An aspartate sits among methionine, valine and isoleucine side chains on one helix of the flagellar protein FliT, from an unclassified Paenibacillus. This charge in oily surroundings marked the site addressed by a 77-residue helical minibinder.

Target sequence: MTATLSSLINELERNVTELLSVVDHANYEQIVELVDKKEEIVNNLLDYKEELSLDTKEKIKALMMHDSLVISRMQSLKDEATEWLLKRESIKEQRSAYNMNYTPDSFFFDKKN

Starting binder: SMSPEERAAVEAWARAFRDFIAEGLREGKTPEQIERELRRAASRTKRRLARISPDLLKLFELVLRYAIQEIRLISLL

All structures and effects on binding described here were computed rather than measured, and may be mistaken. The binder began with its fourth helix lying along the target, and each round applied a pair of binder changes to the best design so far.

## Round 1: K29Q+R65Y

With K29Q+R65Y, predicted affinity decreased. Binder R65 had formed salt bridges with target D36 and E39. Tyrosine hydrogen-bonded to both, but a neutral side chain cannot balance their charge, which probably mattered. Q29, in a binder loop, only grazed target K111.

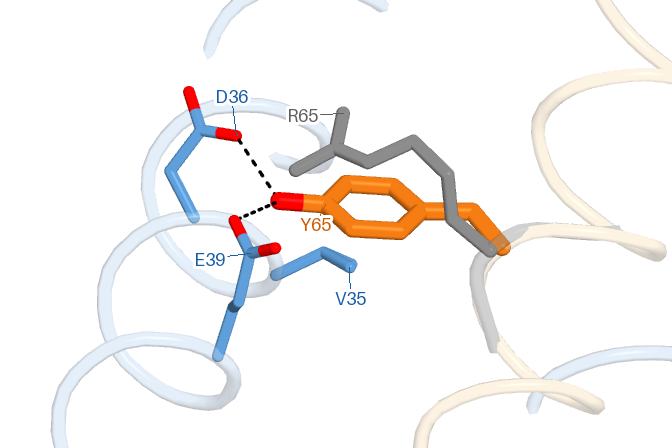
R65Y beside target V35, D36 and E39, with the old side chain gray, the new one orange and target residues blue. These views use one predicted model apiece and draw its polar contacts as dashes; some don't hold up in repeat predictions, and the text doesn't count them.

## Round 2: R44F+L76F

R44F+L76F made the modelled interaction weaker. Binder L76 had nestled among target L45, L46, K49 and L52. Phenylalanine kept those neighbours and reached target I60, but the binder shifted and its S75 lost a backbone hydrogen bond to target K49. The ring may have been too bulky. Position 44 made no lasting contact either way.

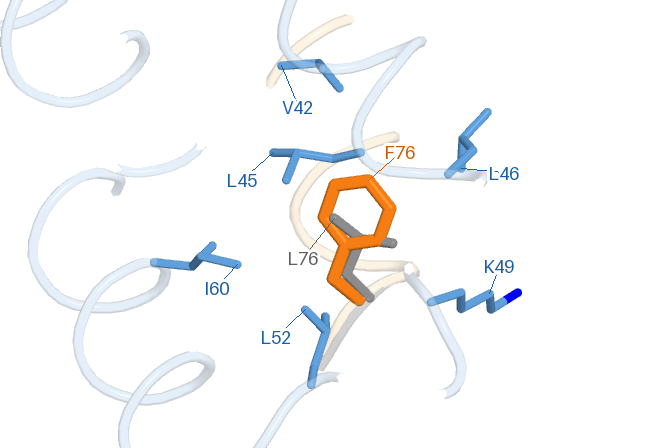
L76F among target L45, L46, K49, L52 and I60.

## Round 3: E5I+E32F

After E5I+E32F, predicted affinity was essentially unchanged. Binder position 5 traded a salt bridge with target R95 for packing against W84, while position 32 lost a faint contact with target K49. Gains and losses may have cancelled, and the starting design stayed in place.

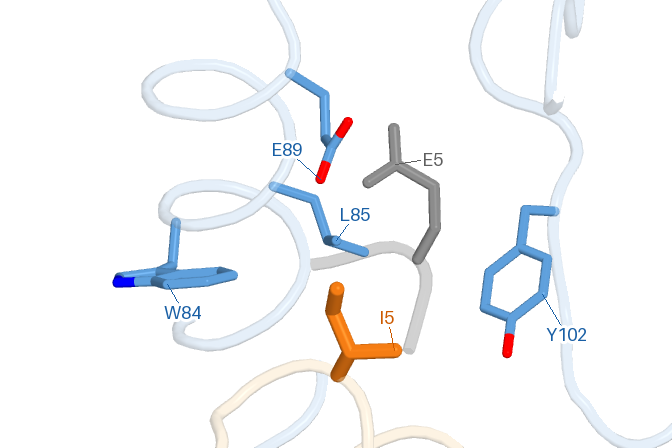
E5I with target W84, L85, E89 and Y102, the old binder overlaid on the new pose.

## Round 4: L76A+L77M

The pair L76A+L77M decreased predicted affinity. Binder L76 had filled the target's leucine-rich patch, and binder L77 had rested against target K57, I60 and K61. The variant could not be placed reliably, so its contacts are unknown. Lost hydrophobic anchoring at the binder's tip is a plausible cause.

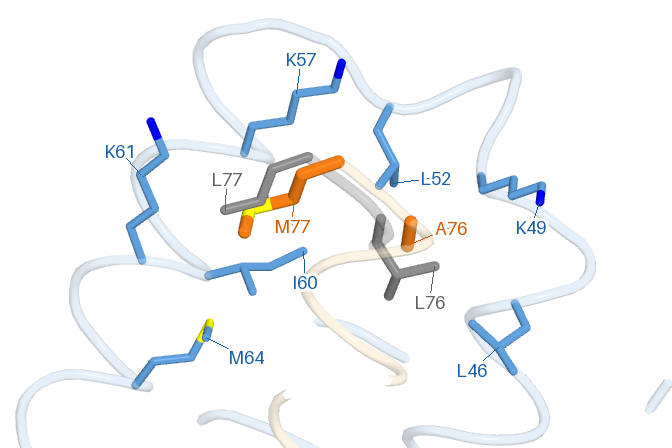
L76A and L77M near target L46, L52, K57, I60 and K61.

## Round 5: E11G+R48G

With E11G+R48G, predicted affinity increased. Binder E11 had packed against target Q75, whereas glycine only brushed M74, Q75 and K78. Binder position 48 lost its marginal contact with target M100 and N101. Glycine allows unusual backbone angles and may have let the loop at position 11 resettle, though neither change was tested alone. Both were carried forward.

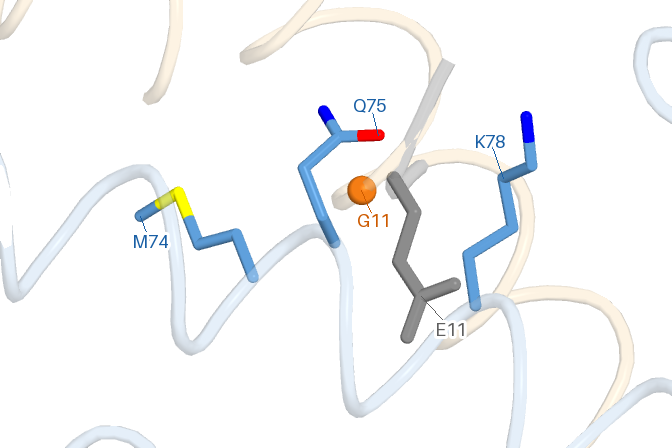
E11G near target M74, Q75 and K78, the old binder overlaid on the new pose.

## Round 6: L59I+V63M

L59I+V63M made the modelled interaction much stronger. Binder L59 had touched target Y28; in the shifted pose, isoleucine lay against L77 and K78. Binder V63 had lacked a stable partner, but the longer, flexible methionine reached target M74.

Backbone hydrogen bonds also appeared, from binder A9 to target K78 and T82 and from binder G11 to K78. The new hydrophobic packing may have seated the binder so that these could form. The pair shared the credit, and this became the best design so far.

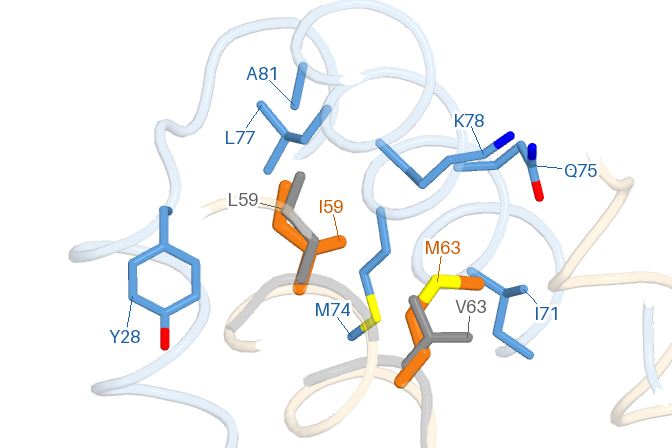
L59I and V63M with target Y28, M74, L77 and K78, the old binder overlaid on the new pose.

## Round 7: L38I+Y66A

Predicted affinity decreased sharply with L38I+Y66A. Binder Y66 had packed against target V35, V70, I71 and M74 while hydrogen-bonding to K38 and D67. Tyrosine suits such a mixed pocket, offering a ring to the oily walls and a hydroxyl to the charges. Alanine could supply neither, probably the main cost, although binder position 38 also lost target F108. The backbone bonds from binder A9 and G11 disappeared.

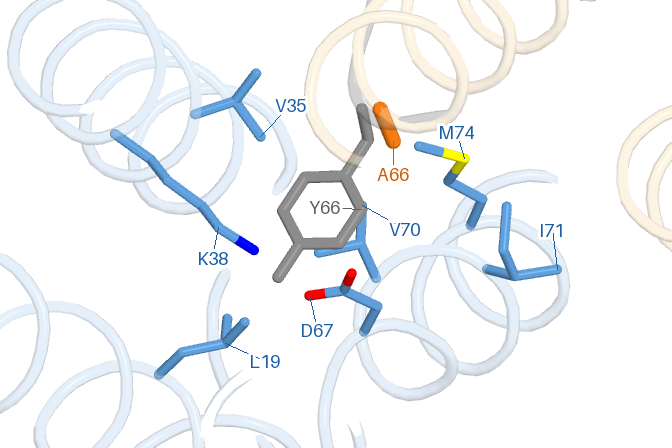
Y66A among target V35, K38, D67, V70, I71 and M74.

## Round 8: E6Q+L62Y

E6Q+L62Y left the modelled interaction far weaker. Binder L62 had fitted among target Y28, I31, V32, V35 and M74. Tyrosine retained only V32 and V35, and the displaced binder lost its A9 and G11 backbone bonds. Since position 6 had no regular partner before or after, the likelier cause was a large, polar-tipped ring in a leucine-sized hollow.

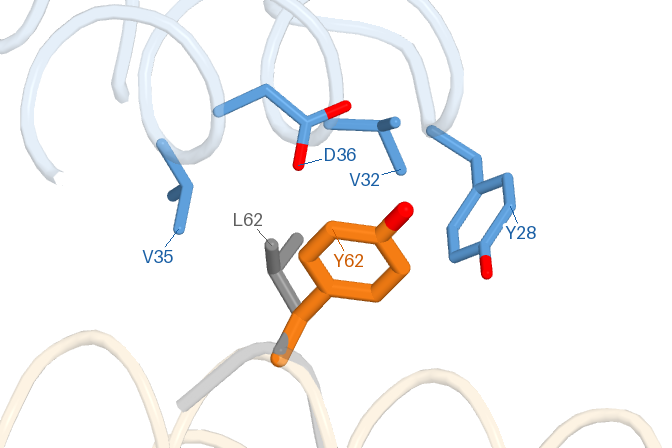
L62Y with target Y28, V32, V35 and D36, the old binder overlaid on the new pose.

## Round 9: A41D+K58I

A large decrease in predicted affinity followed A41D+K58I. Binder position 58 kept target Y28 and added A81, W84 and L85, yet the pose moved and the A9 and G11 backbone bonds broke. Meanwhile, aspartate at binder position 41 gave up alanine's packing on target F108, an unwelcoming neighbour for a charge. Either change could have been responsible; extra hydrophobic contacts did not guarantee a gain.

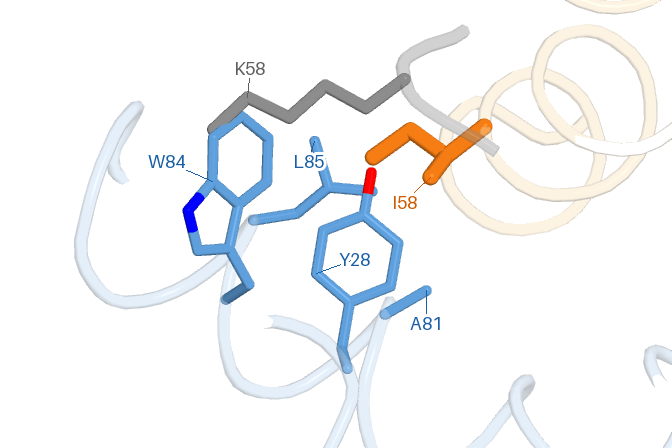
K58I beside target Y28, A81, W84 and L85.

## Round 10: L38F+E70R

The modelled interaction held about level with L38F+E70R. Binder E70 had sat close to the like charge of target D67. Arginine turned this into a salt bridge and hydrogen-bonded to the backbone of target M64, but binder position 38 lost target F108. A benefit may have been offset by that loss, and neither change was kept.

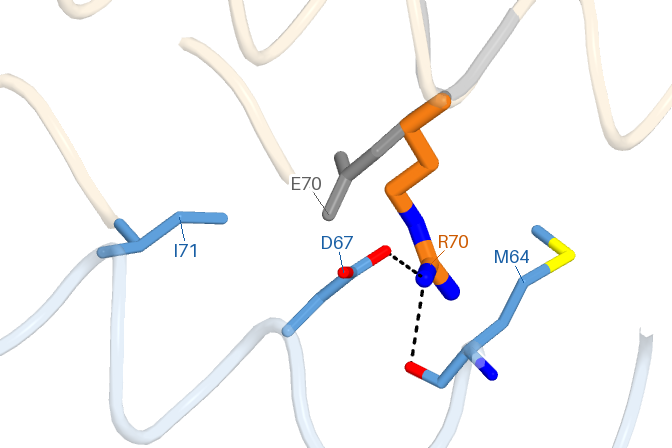
E70R near target M64, D67 and I71.

## Round 11: A42M+L73W

A42M+L73W greatly decreased predicted affinity. Binder L73 had lain between target V42, I60 and M64. Tryptophan lost V42, and the binder moved, giving up backbone bonds from its A9 and W13. The broad ring probably did not fit. Binder position 42 lost only a glancing contact with target F108.

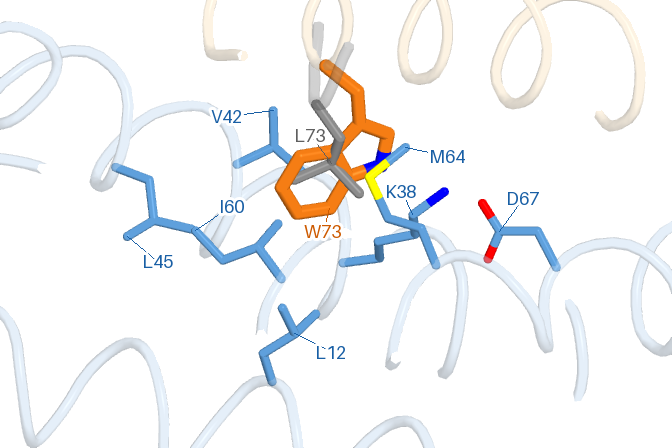
L73W among target V42, I60, M64 and D67.

## Round 12: S3T+L76A

With S3T+L76A, the modelled interaction became much weaker. Alanine at binder position 76 scarcely reached the target patch around L46 and L52 that leucine had filled, and the A9 and G11 backbone bonds were lost. Position 3 stayed clear of the target. Together with rounds 2 and 4, this suggested that the patch preferred a medium-sized aliphatic side chain.

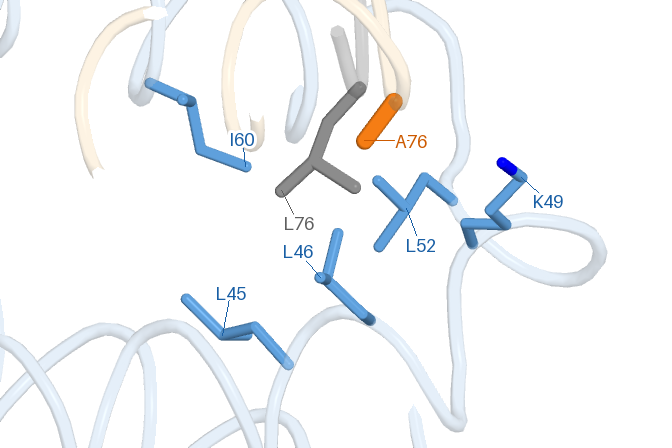
L76A facing target L45, L46, K49, L52 and I60.

## Round 13: E5V+R51D

Predicted affinity decreased steeply after E5V+R51D. Neither original residue had held a stable contact in the best design so far. Binder V5 now touched target Y102, while D51 remained unengaged, and the pose shifted away from the A9 and W13 backbone bonds. Local contacts did not explain so large an effect.

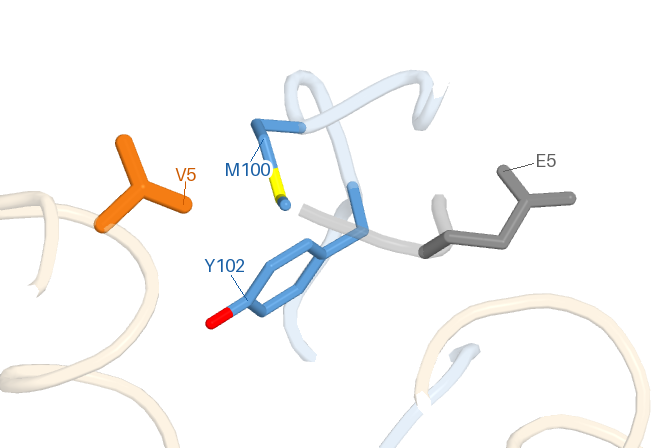
E5V near target M100 and Y102, the old binder overlaid on the new pose.

## Round 14: P4D+F60Y

P4D+F60Y made no appreciable difference to predicted affinity. Neither binder position engaged the target before or after. Binder A9 lost its backbone bonds, but binder V10 gained one to target K78, perhaps compensating. The pair was not retained.

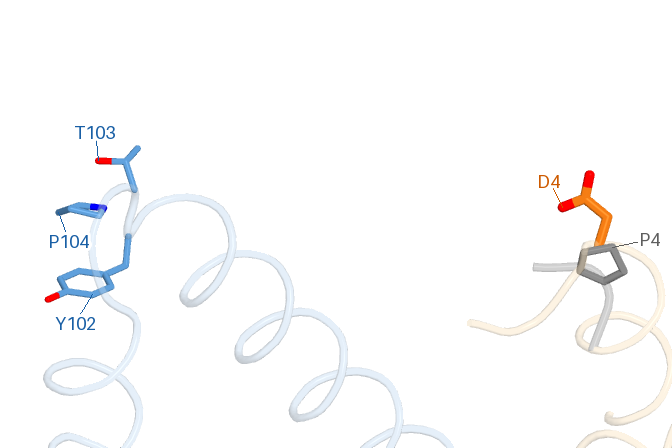
P4D with target Y102, T103 and P104.

## Round 15: A12D+R65K

The modelled interaction grew stronger with A12D+R65K. Lysine at binder position 65 preserved the salt bridges to target D36 and E39 and added packing against E39. Position 12 still only skimmed target Q75. Elsewhere, binder E32 gained a salt bridge with target K49, while binder E6 approached the like-charged target E89. These small differences did not establish which change helped, and both were carried forward.

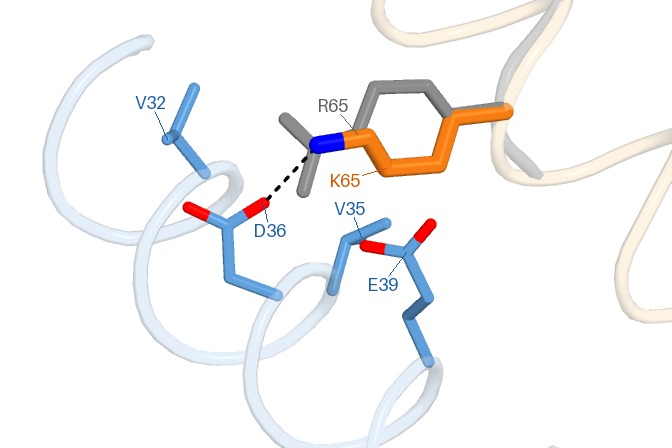
R65K beside target V32, V35, D36 and E39.

## Round 16: V10P+I52L

V10P+I52L left predicted affinity about where it was. Binder position 10 went from light contacts to a backbone hydrogen bond with target K78, and leucine at position 52 packed on target L85 as isoleucine had. The added bonding brought no clear gain, and the best design so far stood.

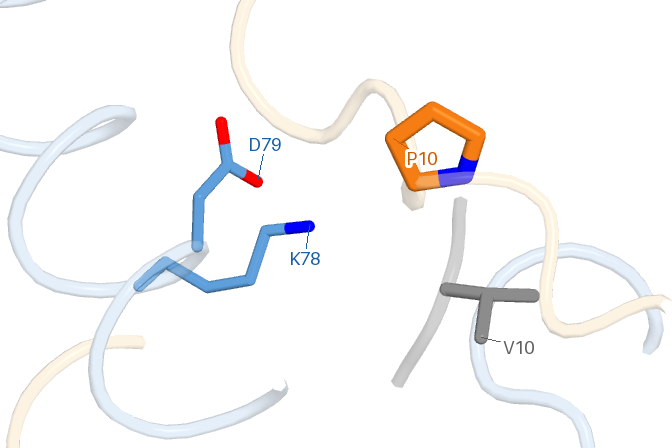
V10P near target K78 and D79, the old binder overlaid on the new pose.

## Round 17: I59V+I74L

Under I59V+I74L, the modelled interaction barely changed. The smaller valine at binder position 59 kept target L77 and K78 but lost Y28, while leucine at position 74 packed more fully on target M64. These conservative swaps may have balanced out, and neither was adopted.

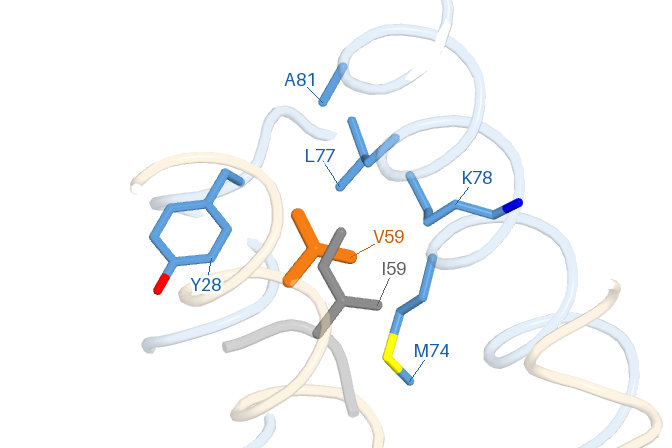
I59V among target Y28, M74, L77, K78 and A81.

## What the predictions favor

The best design overall came from round 15 and carried E11G+A12D+R48G+L59I+V63M+R65K. Its predicted affinity was much higher than the starting design's, and its interface was modelled with confidence.

Final binder: SMSPEERAAVGDWARAFRDFIAEGLREGKTPEQIERELRRAASRTKRGLARISPDLLKIFELMLKYAIQEIRLISLL

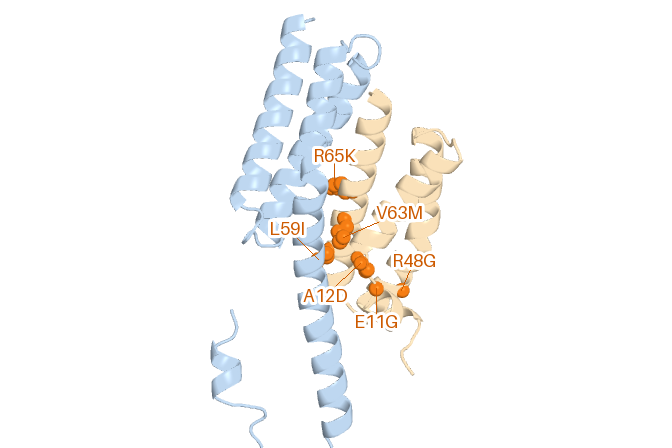
The final complex, with the target pale blue, the binder pale orange and side chains that differ from the start as orange spheres.

The predictions favored a closely fitted hydrophobic stripe along the binder's fourth helix: leucines at 62, 73 and 76, a branched aliphatic residue at 59, and methionine at 63 reaching target M74. They also favored tyrosine at binder position 66, bonding to target K38 and D67, and a positive charge at 65 facing target D36 and E39.

Beyond that helix, the preferred pose laid the binder's backbone at positions 9 to 14, including G11, against target Q75, K78 and T82. Every large predicted loss disrupted some of those hydrogen bonds. Because changes came in pairs, single-residue lessons remain inferences, but the predictions argued against aromatic rings at binder positions 62, 73 and 76, alanine at 66 or 76, and removing the charge at 65.